# Side-chain substitutions in a minibinder against a YqaI family protein

The target, a YqaI family protein from Bacillaceae: MPPVENPMVIDALWNDREKHWGTDALGDEIIEGDSIVEIDGETILEDNLEDYLVEHLGARYTLAK

The starting design, a minibinder of 86 residues: SPALAEALVYYIAPNSSVYRVYSKQLSEREFYEVIDENRDEMMRIVMEEFRKSGSPEAALRRAARKIKQVRRAGARARILEKQAAQ

The predicted pose of the binder on its target:
Amino acid sequence: MPPVENPMVIDALWNDREKHWGTDALGDEIIEGDSIVEIDGETILEDNLEDYLVEHLGARYTLAK
Amino acid sequence: SPALAEALVYYIAPNSSVYRVYSKQLSEREFYEVIDENRDEMMRIVMEEFRKSGSPEAALRRAARKIKQVRRAGARARILEKQAAQ
Repeated sequence: MPPVENPMVIDALWNDREKHWGTDALGDEIIEGDSIVEIDGETILEDNLEDYLVEHLGARYTLAK
Repeated sequence: SPALAEALVYYIAPNSSVYRVYSKQLSEREFYEVIDENRDEMMRIVMEEFRKSGSPEAALRRAARKIKQVRRAGARARILEKQAAQ
């Protein structure tokens, strides 16, 4: 393993890890192979759908009264 | 280490989408109360993910995603608790 202090080695280690694919609509990193959902040209991590509903569609948690 | 796990639990919270999303119905103080209430569980998750084999980046990502779900569930429960009290 080359030393991690070398900038060229750090770049190589980064490139040999899980590959960055993009950023979801909530600002979270997507890596290749993640489960995503596409809505109106936006990409959302599947696990972030609830956050998307609140932030982008104005959902609110409440009780049926 | 436990100190590092604690830093991750509290450092990630202010910058996560869960904080931004649920701050519409919780104050900053209430959100951090949710973090405090779930601190031990999130600490265990972080330490367990770093105990597993694999790269530190992958461990960080797994831990961050799992503690995000704990925070989301806690925040949701707190909001519903407030609604029930009104």

The site on the target combined an acidic surface, including E18, D28, D34, D47, E50, D51 and E55, with nonpolar patches at L26, V54, Y61 and L63. The binder met it with helix 2, the following loop and helix 4. Basic side chains along helix 4 faced the carboxylates, while the end of that helix lay against target Y61, T62 and L63.

All structures and effects on binding described here were computed, and are plausible estimates rather than measurements.

## Q69N

Binder Q69, in helix 4, only grazed target D47. With Q69N in place, predicted binding rose, and the variant became the running best.

N69 formed a hydrogen bond to D47, and the backbone of binder Q86 gained one to target K65. Asparagine carries the same amide as glutamine on a shorter arm, which probably placed it better against the carboxylate.

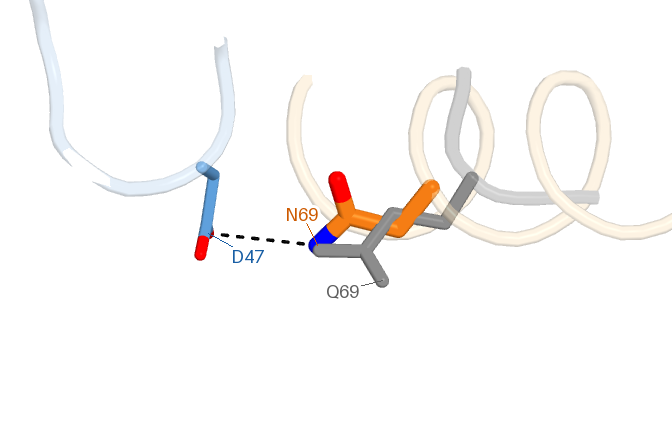
Q69N beside target D47, with the old side chain in gray, the new one in orange and the target residue in blue. In every panel, a dashed line is a polar contact in that particular model; the description keeps to bonds found in a majority of the models.

## A58I

Binder A58, early in helix 4, made marginal contact with target E18. For the A58I variant, binding was predicted to deteriorate, and alanine was retained.

I58 found no lasting partner, and binder K68 lost its salt bridge to target D51. A bulkier hydrocarbon offers little to a carboxylate and may have shifted the seating of the helix.

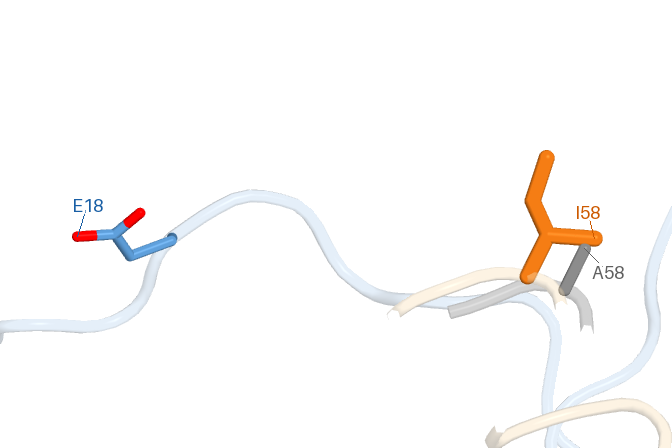
A58I beside target E18.

## V21Y

Binder V21, in helix 2, rested against target D51 and V54. According to the structural model, V21Y greatly decreased binding, and it was discarded.

The variant could not be placed reliably on the target. The likely reason was steric, since a space against the target helix that suits valine need not admit a phenol ring.

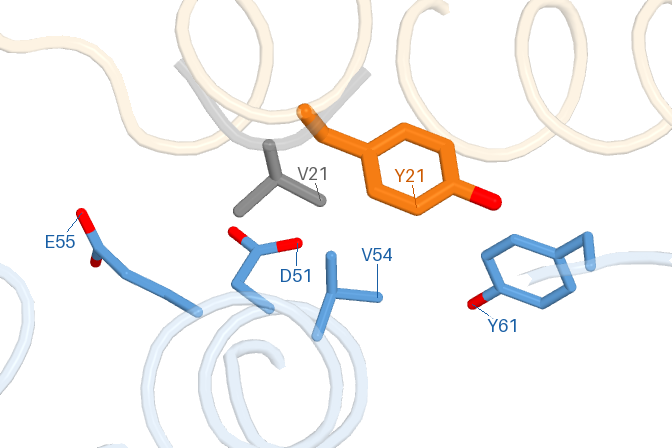
V21Y laid onto the earlier design's pose, with target D51, V54, E55 and Y61.

## Q25W

Binder Q25, in the loop after helix 2, lay against target R60 and hydrogen-bonded to the backbone of target Y61. Relative to the running best, Q25W made the design a far poorer binder in the prediction, and glutamine stayed.

No trustworthy arrangement of the complex emerged. A slender amide can reach an exposed backbone group in a way that a large, rigid indole presumably could not reproduce.

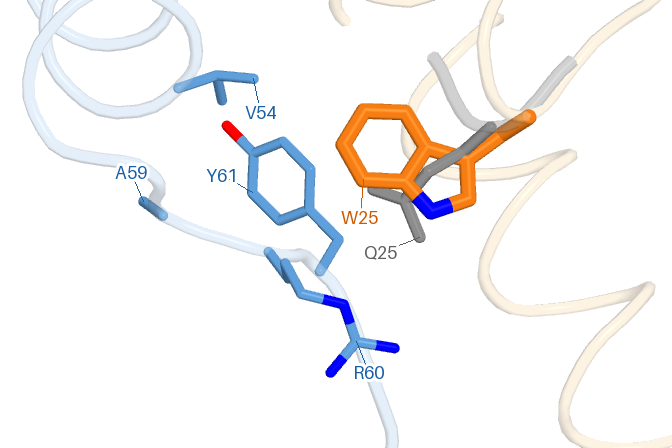
Q25W with target V54, A59, R60 and Y61.

## R20M

Binder R20, in helix 2, formed a salt bridge with target E55 and a hydrogen bond to the backbone of target L26. Once R20M was introduced, the modelled binder became much weaker, and the substitution was dropped.

Its position on the target was now uncertain. Methionine keeps much of the length of arginine but has neither its charge nor its hydrogen-bond donors, which suggested that the guanidinium group helped anchor helix 2.

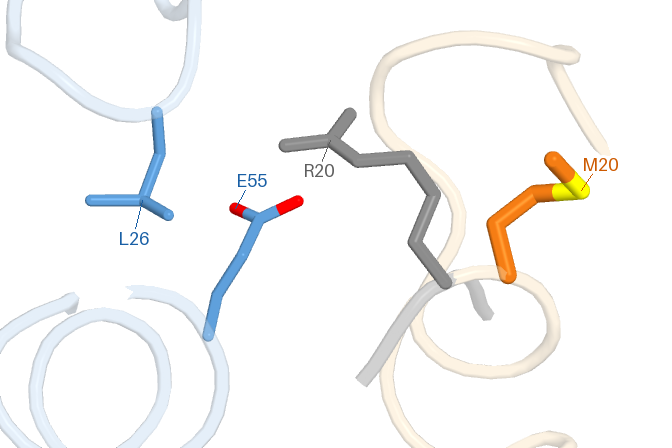
R20M laid onto the earlier design's pose, with target L26 and E55.

## R65M

Binder R65, in helix 4, paired with target D34 and hydrogen-bonded to the backbone of target E29. With R65M swapped in, the design ended up a much weaker predicted binder, so arginine was kept.

M65 settled against target D47 instead. Binder R61 switched its salt bridge from target E18 to D34, and binder V21 reached target E55, while binder S17 lost its contact with target L26 and binder N69 its hydrogen bond to D47. The arginine's polar contacts apparently helped hold the wider interface in register.

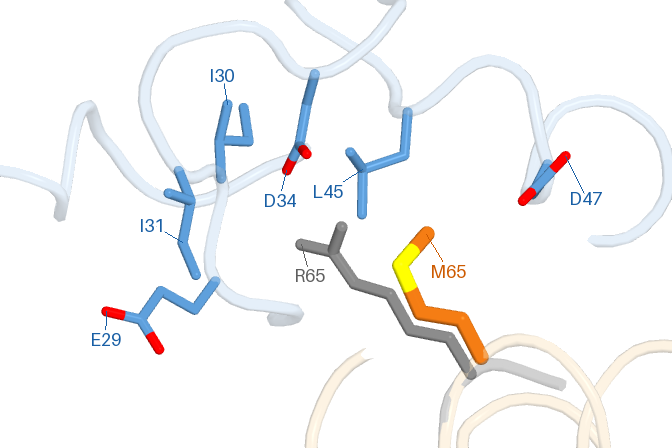
R65M with target E29, I30, I31, D34, L45 and D47.

## N69K

Binder N69 held the hydrogen bond from helix 4 to target D47. With N69K in place, computed binding fell, and asparagine remained.

K69 lay against D47 and formed a salt bridge with it, so the contacts alone did not explain the decline. Both lysine and glutamine are longer and more flexible than asparagine, and the cost of ordering them may have outweighed what they offered here.

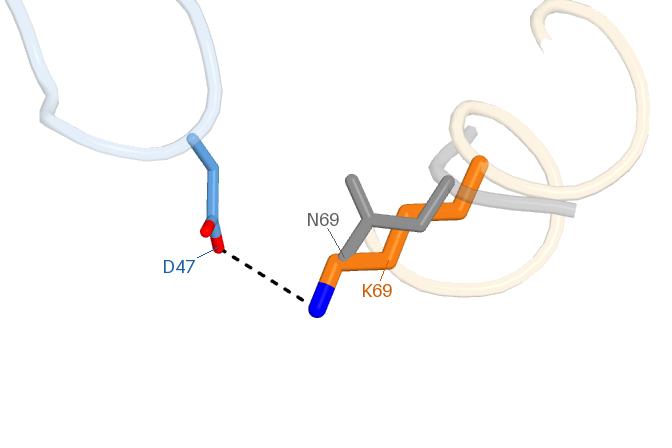
N69K beside target D47.

## K68R

Binder K68, in helix 4, bridged target D28 and D51 and hydrogen-bonded to target N48. For the K68R variant, predicted binding deteriorated sharply, and lysine was retained.

R68 kept only the salt bridge to D28. Packing was also lost between binder S17 and target L26, and between binder R72 and target E50. The compact ammonium group probably fitted among its partners in a way that the broad, flat guanidinium could not, despite the equal charge.

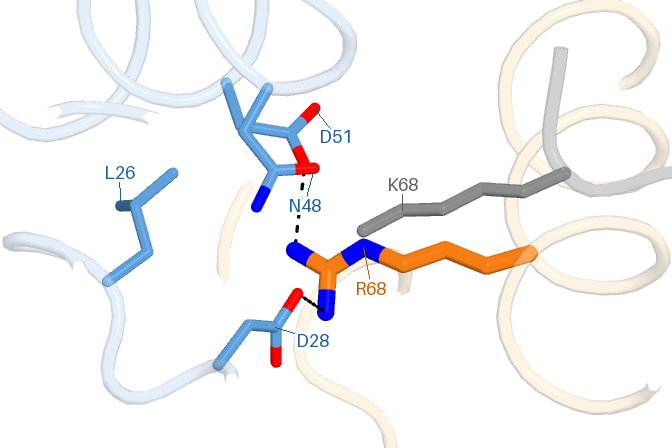
K68R with target L26, D28, N48 and D51.

## S17Y

Binder S17, in helix 2, touched target L26 and D51 and hydrogen-bonded to the latter. According to the structural model, S17Y left binding essentially unaffected, and it was not carried forward.

Y17 preserved those contacts and added a hydrogen bond to target N48, while binder V21 and Y22 packed more extensively against the target helix. However, binder Y22 and N69 lost their hydrogen bonds to target Y61 and D47, respectively, and binder K68 lost its salt bridge to D51. Gains and losses seem to have cancelled.

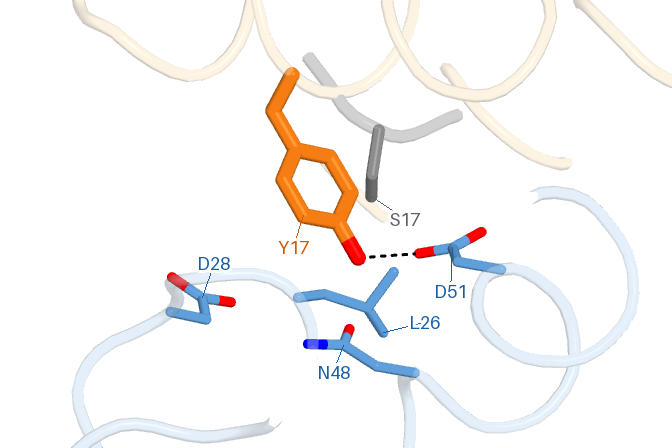
S17Y with target L26, D28, N48 and D51.

## V18K

Binder V18, in helix 2, scarcely reached target D51. Relative to the running best, V18K was predicted to give a far poorer binder, and it was set aside.

The complex had no well-defined geometry, so the cause remained uncertain. Although acidic target residues lay nearby, valine may have supported the packing of the binder's own helices, a role poorly suited to a charged side chain.

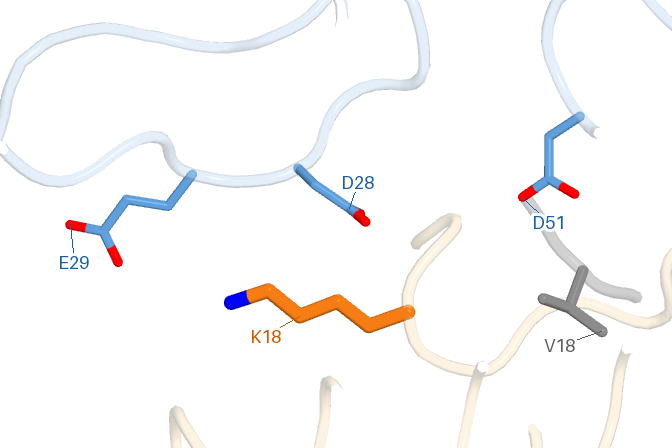
V18K laid onto the earlier design's pose, with target D28, E29 and D51.

## Q83I

Binder Q83, near the end of helix 4, lay against target T62 and L63, hydrogen-bonding to T62 through its side chain and to target K65 through its backbone. Once Q83I was introduced, the modelled binder became tighter, and Q69N/Q83I became the running best.

I83 gave up the bond to T62 but kept the packing and the backbone interaction. A nonpolar side chain of moderate size probably suited the leucine and the threonine methyl group better, whereas an exposed hydrogen bond gains little in competition with water.

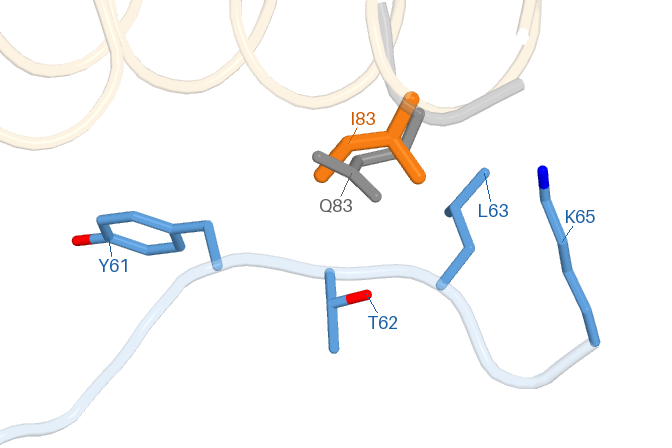
Q83I with target Y61, T62, L63 and K65.

## K82E

Binder K82, also in helix 4, had no persistent contact with the target. Swapping in K82E left a much weaker predicted binder, and lysine stayed.

E82 likewise had no steady partner, yet at the other end of the helix binder A58, R61 and R62 lost interactions with target E18. Local contacts did not account for this. Reversing the charge may have weakened long-range attraction to the acidic target.

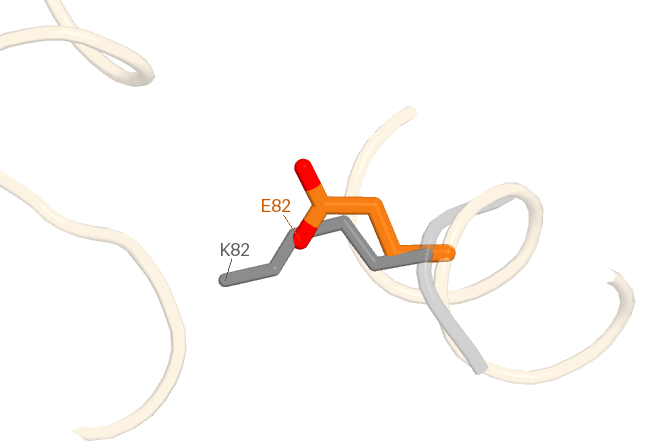
K82E with the old binder laid onto the new pose and no target residue close enough to be drawn.

## R62L

Binder R62, in helix 4, formed a salt bridge with target E18 in the running best. With R62L in place, predicted binding fell, and the substitution was rejected.

L62 made no lasting contact. Binder R61 lost its salt bridges to target E18 and E29, and binder A58 parted from E18. New contacts arose between binder Y11 and target I10 and D11, and between binder A64 and target W14, but they apparently did not repay the loss of charge pairing.

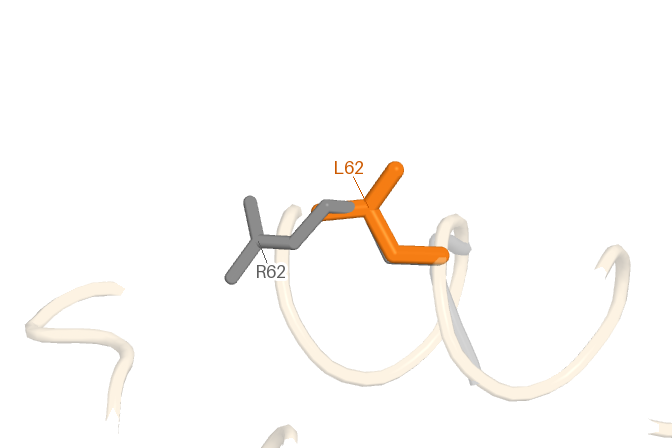
R62L with the old binder laid onto the new pose and no target residue within drawing distance.

## R71Q

Binder R71 sat in helix 4 without a steady partner on the target. For the R71Q variant, binding was predicted to improve, and Q69N/R71Q/Q83I became the running best.

Q71 did not engage the target either, and the changes appeared in helix 2. Binder V21 reached target E55, and binder Y22 packed against target D51 and hydrogen-bonded to it, giving up its bond to target Y61. Binder S17 lost its packing with target L26 and its bond to D51. A subtle reseating of helix 2 may have helped, but the contacts offered no clear explanation.

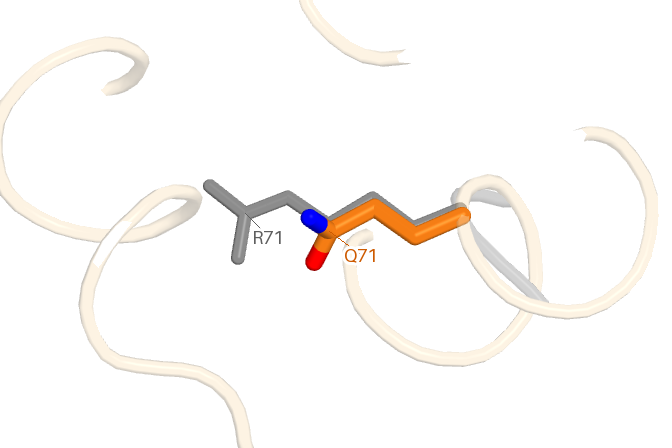
R71Q, with no target residue near enough to be drawn.

## I83W

Binder I83 rested on target T62 and L63 at the end of helix 4, with its backbone bonded to target K65. According to the structural model, I83W greatly decreased binding, and isoleucine was kept.

W83 retained these contacts and added a hydrogen bond to the backbone of target Y61, while distant binder A58 lost touch with target E18. This hardly explained so large a decline. Accommodating the indole may have displaced the helix, which would make size as important as nonpolar character here.

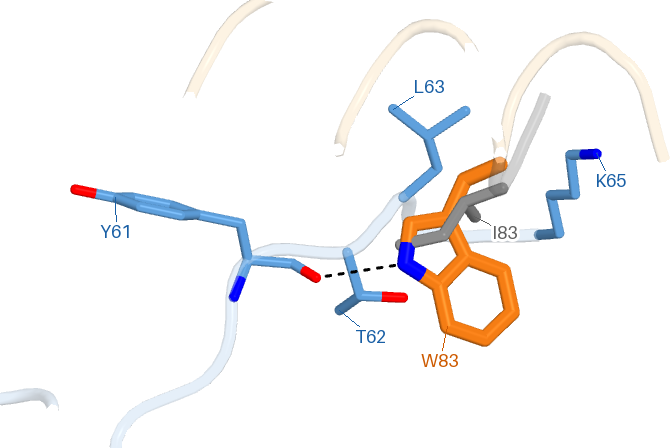
I83W with target Y61, T62, L63 and K65.

## R72K

Binder R72, in helix 4, hydrogen-bonded to the target's D47 backbone and to N48, lay against its E50 and paired with its D51. Once R72K was introduced, the binder became much weaker in the prediction, and arginine remained.

K72 still engaged the D47 backbone and D51, but not N48 or E50. Binder N69 also lost its bond to D47, and binder Y22 its packing with D51. The longer reach and spread-out donors of arginine were probably needed to span this group of residues.

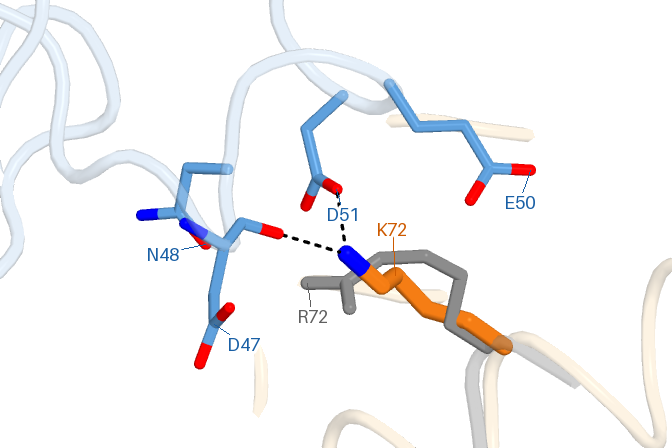
R72K with target D47, N48, E50 and D51.

## G54R

Binder G54, in the loop before helix 4, just brushed target D16. With G54R swapped in, the design was expected to bind much like the running best, and the substitution was not adopted.

R54 formed no stable contact. It presumably remained mobile in solvent, where mere proximity to a carboxylate added little.

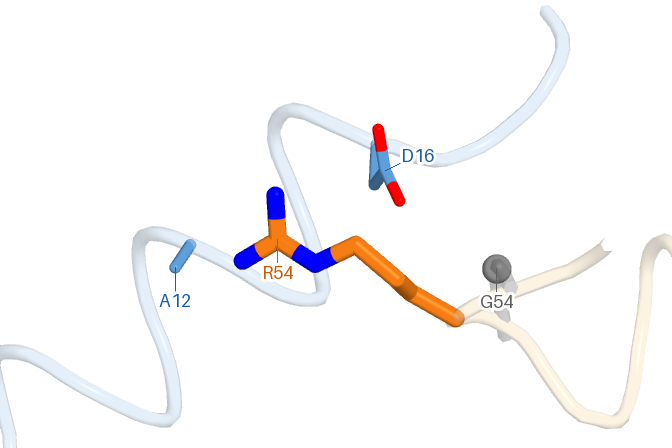
G54R with target A12 and D16.

## A58L

In the running best, binder A58 in helix 4 now sat against target E18. Relative to that design, A58L gave a poorer predicted binder, and alanine was again retained.

L58 had no steady partner, and binder R61 lost its salt bridge to E18. Leucine suits helices better than isoleucine does, so the decline with both pointed to bulk as the likelier difficulty.

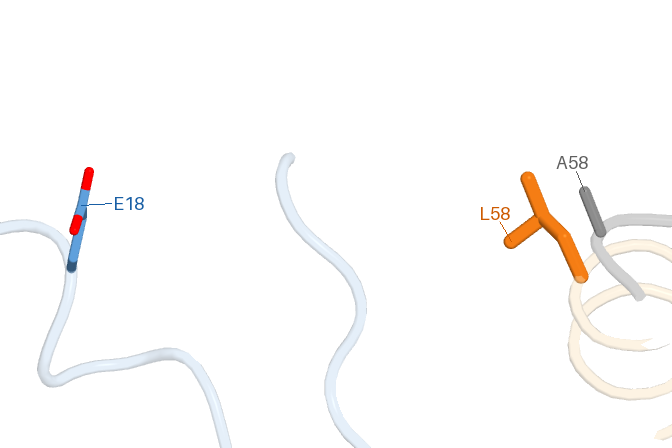
A58L beside target E18.

## The resulting design

The best design overall carried Q69N/R71Q/Q83I. It was predicted to bind far better than the starting design, and its interface was modelled with confidence.

Its sequence: SPALAEALVYYIAPNSSVYRVYSKQLSEREFYEVIDENRDEMMRIVMEEFRKSGSPEAALRRAARKIKNVQRAGARARILEKIAAQ

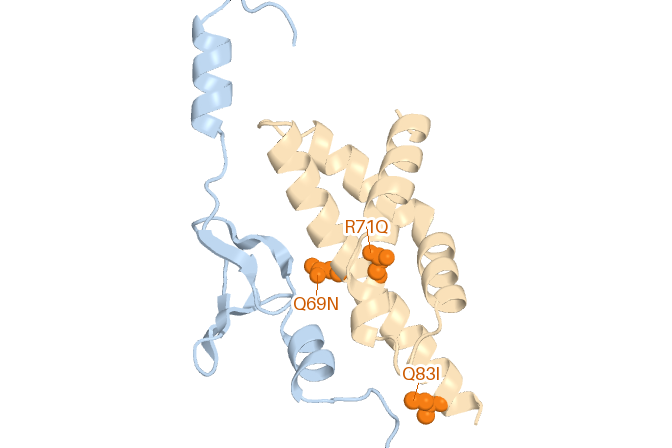
The final complex, with the target in pale blue, the binder in pale orange and the side chains of Q69N/R71Q/Q83I as orange spheres.

## What this target wants from a binder

The predictions favored basic side chains matched in shape to the target's acidic surface. Binder R20 served target E55 and the L26 backbone, R65 served target D34 and the E29 backbone, and K68 and R72 shared target N48 and D51. Lysine was preferred at binder position 68 and arginine at 72, so conserving charge was not enough. Arginine was also preferred to leucine at binder position 62, beside the pairing of binder R61 with target E18.

Around these anchors, the favored binder had a short amide at 69 for target D47, glutamine at 25 for the target Y61 backbone, valine at 18 and 21, and alanine at 58. Binder Y22, I79 and L80 covered target Y61, though they were never varied, and a medium-sized nonpolar residue at 83 suited target T62 and L63. Glutamine was favored at binder position 71, apparently indirectly, while larger residues at 17 and 54 brought no advantage.

The predictions argued against large aromatic rings at binder positions 21, 25 and 83, added bulk at 58, lysine at 18 or 69, methionine in place of R20 or R65, and charge reversal at 82, even though that position lay outside the contact surface.